# Mutating a nanobody against YhcF

The target was the DNA-binding transcriptional regulator YhcF (GntR family), from Bacillota.

Target sequence: MLTFQDLQLNNKMPVYMQIALYVKRRILLRWAVSGDKLPSRRDIAMQLNINPNTVQKAFKLMEDEGYVRTSSTTGSMIYLDDEIYGRIESELTKEMVAAFIAEAKEANLSFKKTVELITELWE

Starting nanobody (VHH), numbered sequentially along the chain: QVQLQESGGGLVQPGGSLRLSCAASGRISSYSWLSWFRQAPGKEREFVATAPWGGGRTFYADSVQGRFTVSRDNAKNTVYLQMNSLKPEDTAVYYCAIVYSLYFGTGEAYWGQGTQVTVSS

Backbone model:
């Protein structure tokens, strides 16, 4: 069962987007896998001290994106295949690298120097 | 370095509409997020809407959902905020921002100067 106790909400984006992103990040890190159950919408709302309608909106988003499925008898769970995992991985890792590249360019790092630093520091 | 300039603010009656523009100079990564924030007098700046520059799902604050729409024109390097059914509570300075990473929270936001929107009779 996933928990949301580590999620610290901010005011920079919609709360339902933050909930969905939290779940995607756990999937990326292999801390959530296909078949893992999510808490009820009410339980998540209590854990985060937020309106249950916001949690419902987050579940709708995750279901629309395909990595959460809900059954009236079994509740909500993570659903993954190689394609779904690959989309999540690509989305999150490309955003991370693109953000790094933007900051590197702001610091006047060339491509060559950046690769040299990555090689040196990766260890 | 990307620079942002908002325009299109003004005075409008309740129920009216405005379209804000945010023109960017320089290249924007397709993985960046173009965001709108607003700040009413005496309040903290709050999130309004965001969209990925490269295309994809847009997201809105609950208070504007269904009334505001984000769009972009890649050829003009410009993002728009169409604001319909305006309320006095929408009165604020509206800011455009580039956010390089929403997912990992490591990048800084780059802000425009702001444009005033006033909704009153």
């Amino acid at each position: 069962m996933l928990t949301f106790q580590d999620l610290q909400l901010n005011n920079k984006m919609p709360v339902y987007m933050q909930i969905a992103l939290y779940v995607k990040r756990r999937i990326l890190l292999r801390w959530a896998v296909s078949g893992d159950k999510l808490p009820s919408r009410r339980d998540i709302a209590m854990q985060l001290n937020i309106n249950p309608n916001t949690v419902q909106k987050a579940f709708k988003l995750m279901e629309d994106e395909g990595y959460v499925r809900t059954s009236s008898t079994t509740g909500s769970m993570i659903y993954l295949d190689d394609e779904i995992y690959g989309r999540i991985e690509s989305e999150l890792t490309k955003e991370m690298v693109a953000a790094f590249i933007a900051e590197a360019k702001e610091a006047n790092l060339s491509f060559k120097k950046t690769v040299e630093l990555i090689t040196e520091l990766w260890e | 370095q990307v620079q942002l300039q908002e325009s299109g603010g003004g005075l409008v009656q309740p129920g009216g509409s405005l379209r804000l523009s945010c023109a960017a100079s320089g290249r924007i990564s397709s993985y960046s997020w173009l965001s709108w924030f607003r700040q009413a007098p005496g309040k903290e700046r709050e999130f309004v809407a965001t969209a990925p520059w490269g295309g994809g799902r847009t997201f809105y604050a609950d208070s504007v959902q269904g009334r505001f729409t984000v769009s972009r024109d890649n050829a003009k390097n410009t993002v728009y905020l169409q604001m319909n059914s305006l309320k006095p509570e929408d009165t604020a300075v509206y800011y455009c921002a580039i956010v390089y990473s929403l997912y990992f929270g490591t990048g800084e936001a780059y802000w425009g100067q702001g444009t005033q929107v006033t909704v009153s009779s």

All structures and outcomes here were computed by a prediction model, and none was confirmed by experiment.

## E108P

The CDR3 mutant E108P ranked better than the starting nanobody. The start had no reliable docking arrangement, whereas the mutant settled into one, although its new proline made no consistent contact with the target. The benefit may have been indirect: proline restricts the backbone, and the swap also removed a negative charge. E108P became the current lead.

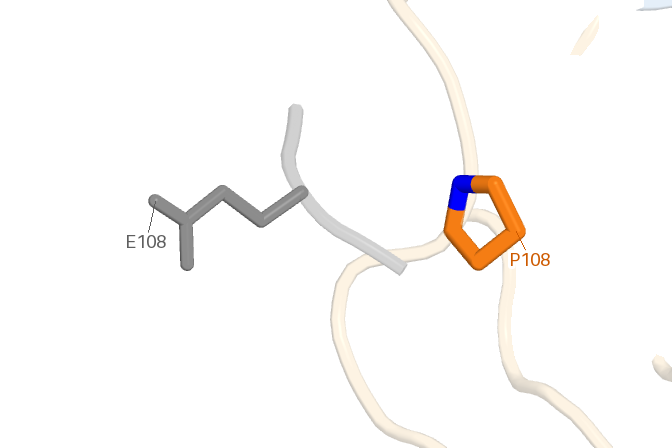
E108P, with the old binder laid onto the new pose and no target residue near enough to draw; close-ups show old side chains in gray, new ones in orange and target residues in blue. Each close-up shows one of several predicted models, with close polar atoms joined by dashes; the text follows the consensus of the predictions, so the two can differ.

## S29Q, Y31H, F59D and L102F

Combining S29Q and Y31H in CDR1, F59D in CDR2 and L102F in CDR3 gave a mutant that scored far below the current lead. It could no longer be placed reliably on the target.

In the lead, binder S29 grazed target A98, Y31 lay against target K94, E95 and A98, and the backbone of L102 hydrogen-bonded to target E95. Binder F59 rested on the target's M17 and L61, hydrophobic side chains poorly suited to a charged aspartate. That mismatch was a plausible cause, but the four mutations could not be separated, and none was kept.

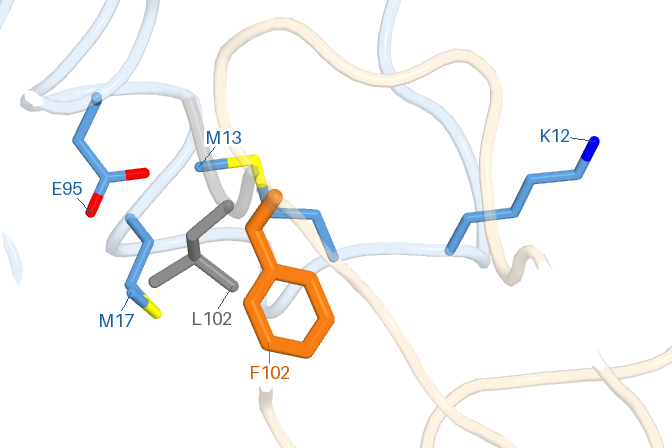
L102F with target residues K12, M13, M17 and E95.

## V99F

Predicted affinity rose with V99F in CDR3. The valine had made no lasting contact, while the longer phenylalanine reached target K12. Lysine has a stretch of hydrocarbon beneath its charged tip, and an aromatic ring can lie along it.

Binder W33 also gained packing against target M17 and E95, while binder Y110 lost its packing on target E106, suggesting a small shift in fit. V99F joined the lead.

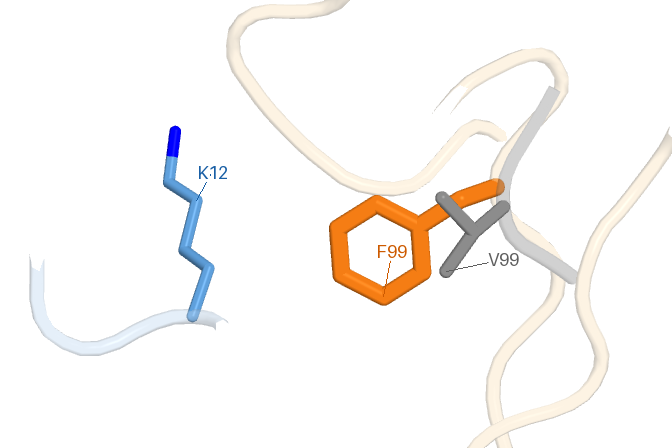
V99F with target residue K12.

## Y100G

Y100G, also in CDR3, was predicted to improve binding greatly. The tyrosine had covered target A99, A102, E103 and E106 and hydrogen-bonded to E106. Glycine only brushed target E95 and A99.

Binder P108, however, now packed against target A102 and E103, and the backbone of binder Y103 gained a hydrogen bond to target R25. A hydrogen bond between binder Q65 and target K57 disappeared. Removing the bulky ring probably let the loop seat better, with the proline taking over part of the vacated surface. A side chain with many contacts can still be in the way. Y100G was carried forward.

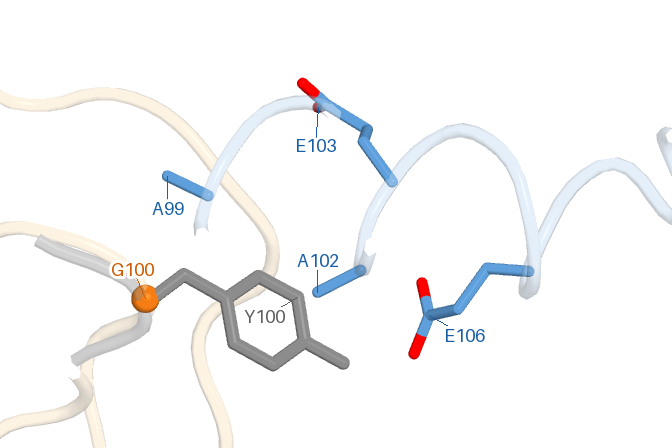
Y100G with target residues A99, A102, E103 and E106.

## P52N

The CDR2 mutant P52N ranked far worse than the current lead. It had no dependable binding pose, even though the proline had not been in regular contact with the target. The contacts did not explain the loss, though a change in loop shape in this particular sequence was possible. The lead stayed as it was.

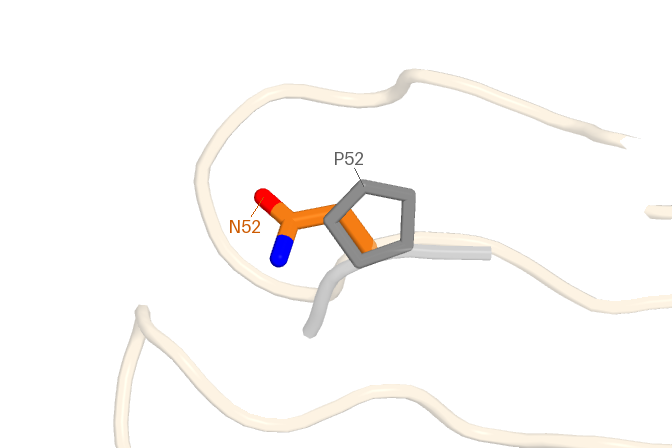
P52N, with no target residue close enough to be drawn.

## G105P

With G105P in CDR3, predicted affinity fell. Neither glycine nor proline consistently touched the target, so the contacts offered no explanation. Proline may have restricted a part of the loop that needed glycine's freedom to bend, and the glycine was retained.

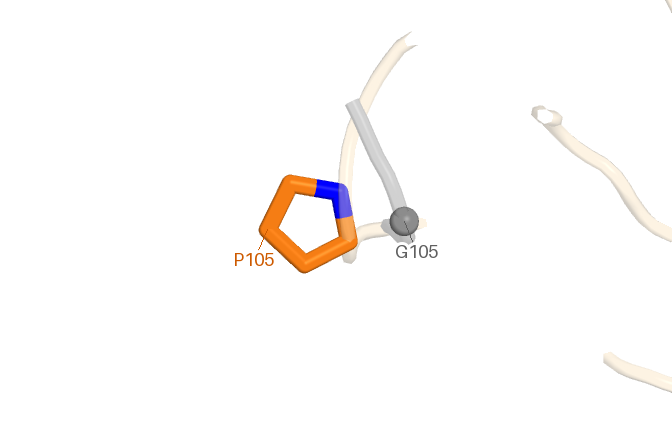
G105P, with no target residue within drawing range.

## L34M, P52N, T106I and A109E

A mutant carrying L34M in CDR1, P52N in CDR2, and T106I and A109E in CDR3 scored above the current lead. Binder positions 34 and 52 had no stable target contact before or after. T106 had only skimmed target A99, whereas the hydrophobic isoleucine packed against both M96 and A99. Binder E109 formed a salt bridge with target K12, where alanine had contributed no contact.

Binder R57 also shifted, leaving target L61 and forming a salt bridge with target E91, close to the like-charged target K24. The new CDR3 contacts made chemical sense, but no single mutation could take the credit. Notably, P52N had ranked far worse alone, so its effect appeared to depend on the surrounding sequence. All four entered the lead.

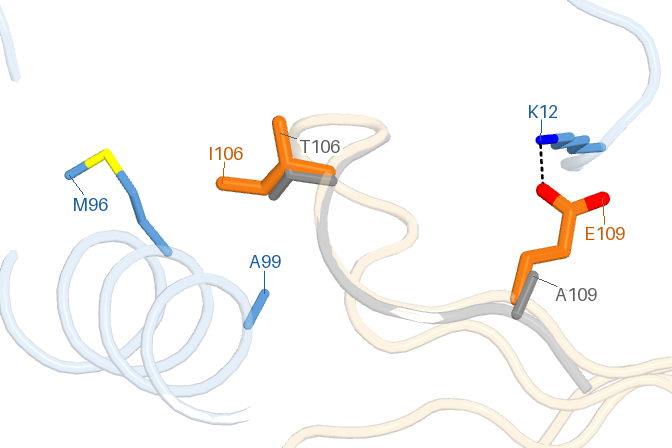
T106I and A109E with target residues K12, M96 and A99.

## F99L

F99L was predicted to impair binding. The shorter leucine lost the phenylalanine's contact with target K12. Elsewhere, binder L102 gained packing on target M17, and binder R27 came near target K105, another positive charge. Since neither valine nor leucine held a contact with K12, the reach and flat face of the ring probably mattered more than hydrophobicity alone. F99 stayed.

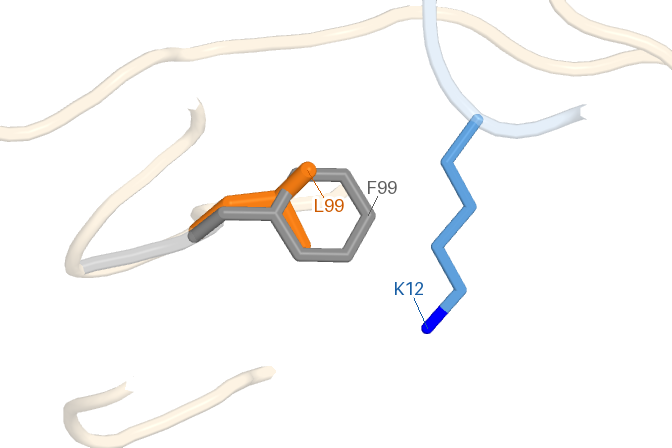
F99L with target residue K12.

## Y31D, F59Y, G100D and Y110F

Predicted affinity fell steeply when Y31D, F59Y, G100D and Y110F were made together. No trustworthy pose remained.

In the lead, binder Y31 packed on target K94, E95 and A98, and G100 sat lightly against target E95 and A99. Aspartates at these positions would have brought negative charge near E95. Y110F removed the hydroxyl of a tyrosine that packed on and hydrogen-bonded to target E106. F59Y added a hydroxyl to the ring lying on target P14, Y16, M17 and L61. Any of these could have contributed, and the set was discarded.

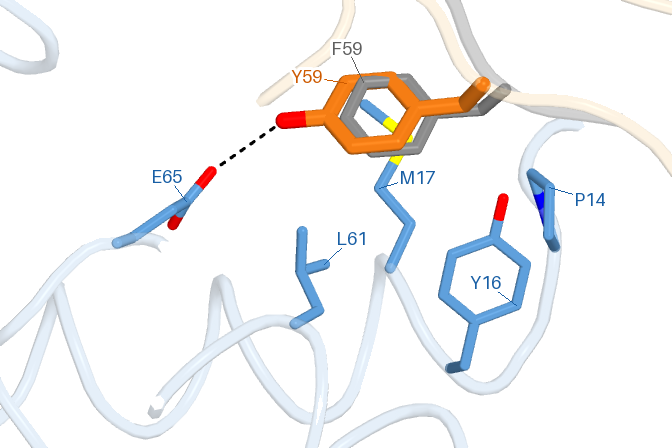
F59Y with target residues P14, Y16, M17, L61 and E65.

## R57F, S101R, F104Y and P108I

R57F in CDR2, together with S101R, F104Y and P108I in CDR3, ranked much worse than the current lead. The model found no convincing placement for this mutant.

Phenylalanine could not reproduce binder R57's salt bridges with target E65 and E91. The small binder S101 had hydrogen-bonded to target E95, and arginine may have been too large there despite its complementary charge. Binder F104 had packed on target R25, L92 and M96, and P108 on target A102, E103 and E106. With so many contacts disturbed at once, the cause remained open, and the lead was unchanged.

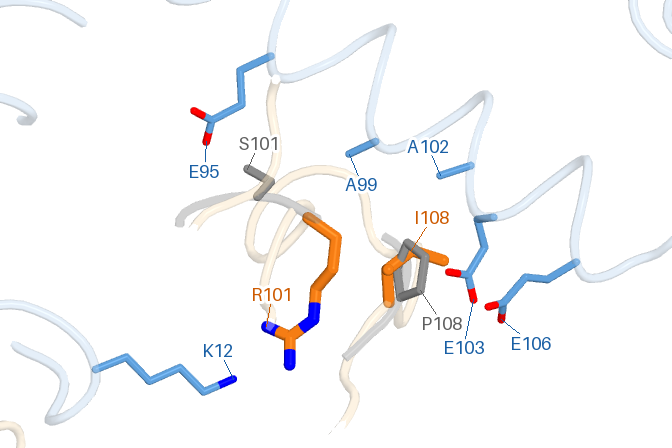
P108I and S101R, with the mutant laid onto the earlier design's pose, beside target K12, E95, A99, A102, E103 and E106.

## W33Y, F99L, G107T and P108I

The combination of W33Y in CDR1 with F99L, G107T and P108I in CDR3 scored well below the current lead. Its position on the target was unresolved.

Binder W33 had packed on target M17 and hydrogen-bonded to target E95, a pairing that tyrosine's different geometry might not preserve. G107 had just touched target A99 and E103, next to the patch covered by binder P108, so two branched side chains may have crowded that stretch. F99L, which lost the target K12 contact when tried alone, was the only mutation here with a separately demonstrated cost. None was adopted.

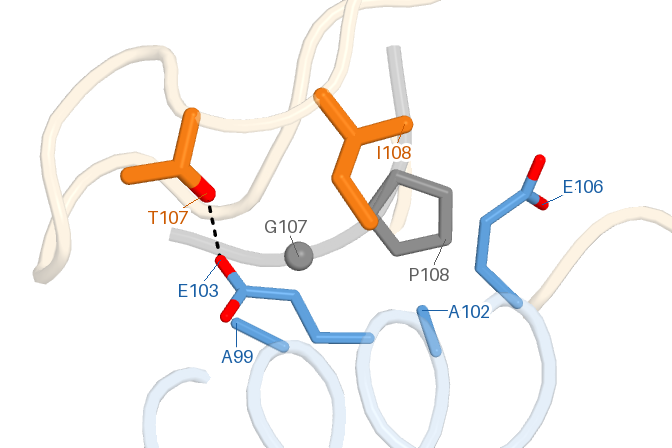
P108I and G107T with target residues A99, A102, E103 and E106.

## Y31S, F59Y, Y103A and P108G

Together, Y31S, F59Y, Y103A and P108G were predicted to impair binding severely. The mutant still docked, but with a thinner interface.

Binder Y103 had packed on target M17, L21, E91, L92 and E95 and hydrogen-bonded to E91. Alanine kept only the L21 packing, alongside backbone hydrogen bonds to target R25 and E95. Binder S31 held target E95 but lost K94 and A98, and binder Y59 lost target P14. Binder G108 traded the proline's packing for a backbone hydrogen bond to target E103. Lost packing probably drove the decline, though each mutation's share was unknown. The lead stood.

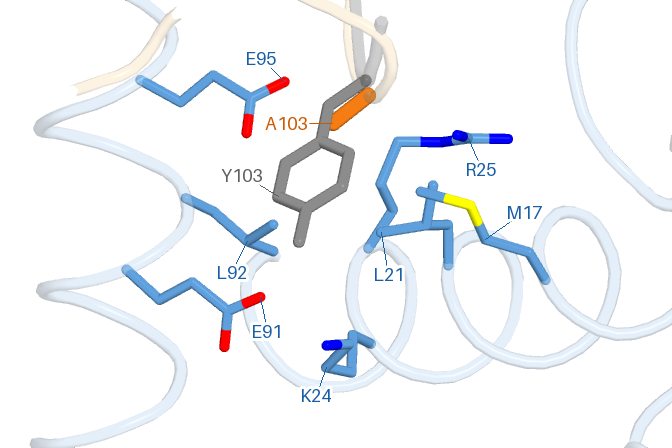
Y103A with target residues M17, L21, K24, R25, E91, L92 and E95.

## R57K

R57K in CDR2 left predicted affinity about the same. Lysine preserved the salt bridges with target E65 and E91 and remained near target K24, although binder Y110 lost its packing on target E106. A long, positive side chain of either kind seemed adequate, and the lead kept arginine.

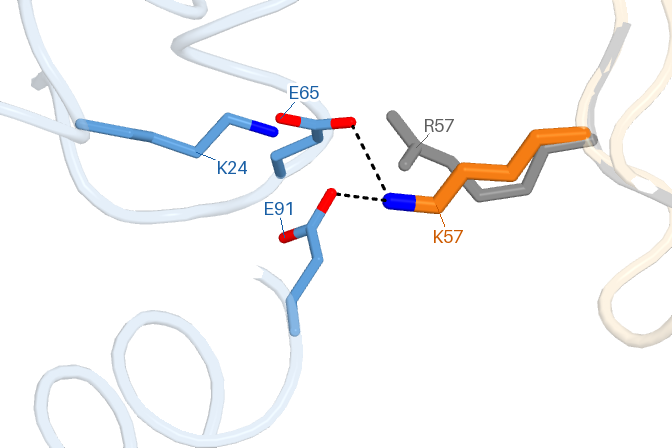
R57K with target residues K24, E65 and E91.

## G55D

The CDR2 mutant G55D scored roughly level with the current lead. Neither residue made a persistent target contact. Binder R57 lost its salt bridge with target E65, and binder R27 approached the like-charged target K105, without an evident net cost. The mutation was not carried forward.

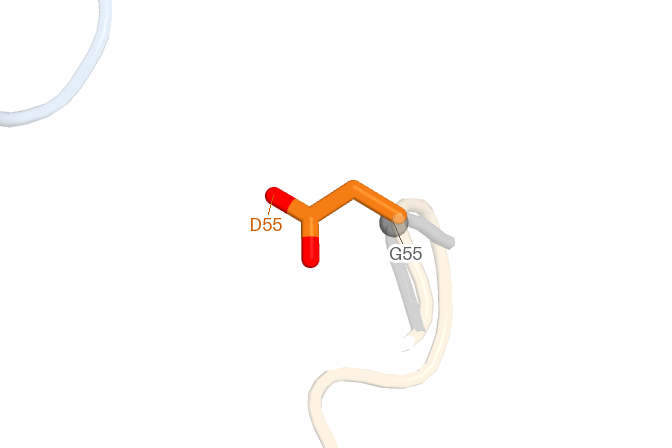
G55D, with no target residue near enough to show.

## Y103R

Predicted affinity dropped sharply with Y103R in CDR3. Arginine formed salt bridges with target E91 and E95, made backbone hydrogen bonds to target R25 and E95, and kept much of the tyrosine's packing. However, it lost target L92 and brought a positive charge close to target K24.

The methionine and leucines lining this site probably suited an aromatic ring better than a flexible, charged chain. New salt bridges did not guarantee a better ranking, and Y103 was retained.

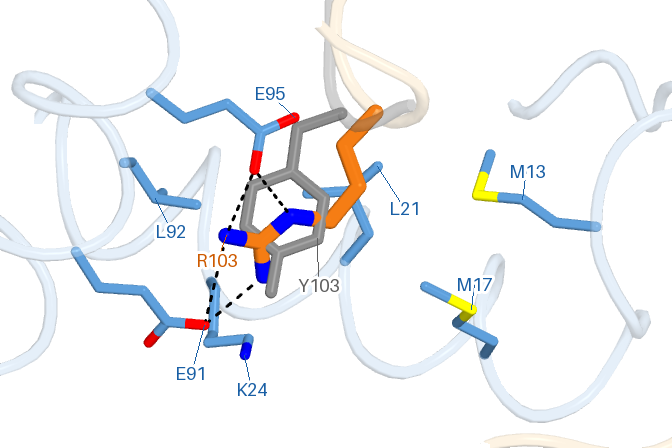
Y103R with target residues M13, M17, L21, K24, E91, L92 and E95.

## The final design and the target's preferences

The best design carried L34M, P52N, V99F, Y100G, T106I, E108P and A109E. It ranked far better than the start and had a confidently predicted interface.

Final sequence: QVQLQESGGGLVQPGGSLRLSCAASGRISSYSWMSWFRQAPGKEREFVATANWGGGRTFYADSVQGRFTVSRDNAKNTVYLQMNSLKPEDTAVYYCAIFGSLYFGIGPEYWGQGTQVTVSS

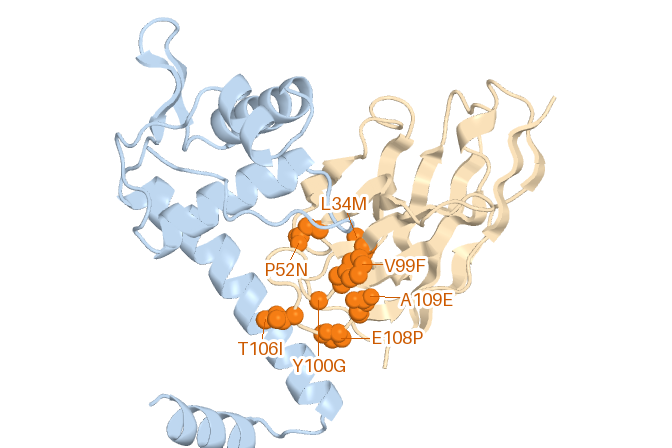
The final complex, with the target in pale blue, the binder in pale orange and side chains that differ from the start as orange spheres.

The predictions favored an interface carried largely by CDR3. Single mutations supported tyrosine at binder 103, against target M17, L21 and L92, phenylalanine at 99, against target K12, and glycine at 100 and 105. Proline at 108 beat glutamate and, in the final design, lay on target A102, E103 and E106. At binder 57, either arginine or lysine served target E65 and E91.

Other preferences rested on modelled contacts and combined mutations. Binder F59, F104 and I106 covered largely hydrophobic target patches, and Y31 lay along target K94, E95 and A98. Binder W33, S101 and the backbones of L102 and Y103 hydrogen-bonded to target E95, as Y110 did to target E106. Binder E109 paired with target K12, which framework F37 and F47 also packed against.

The predictions argued against tyrosine's bulk at binder 100, proline at 105, smaller aliphatic residues at 99 and arginine at 103. More tentatively, they disfavored shrinking the contacting aromatics or placing acidic residues near target E95 or the M17 and L61 patch.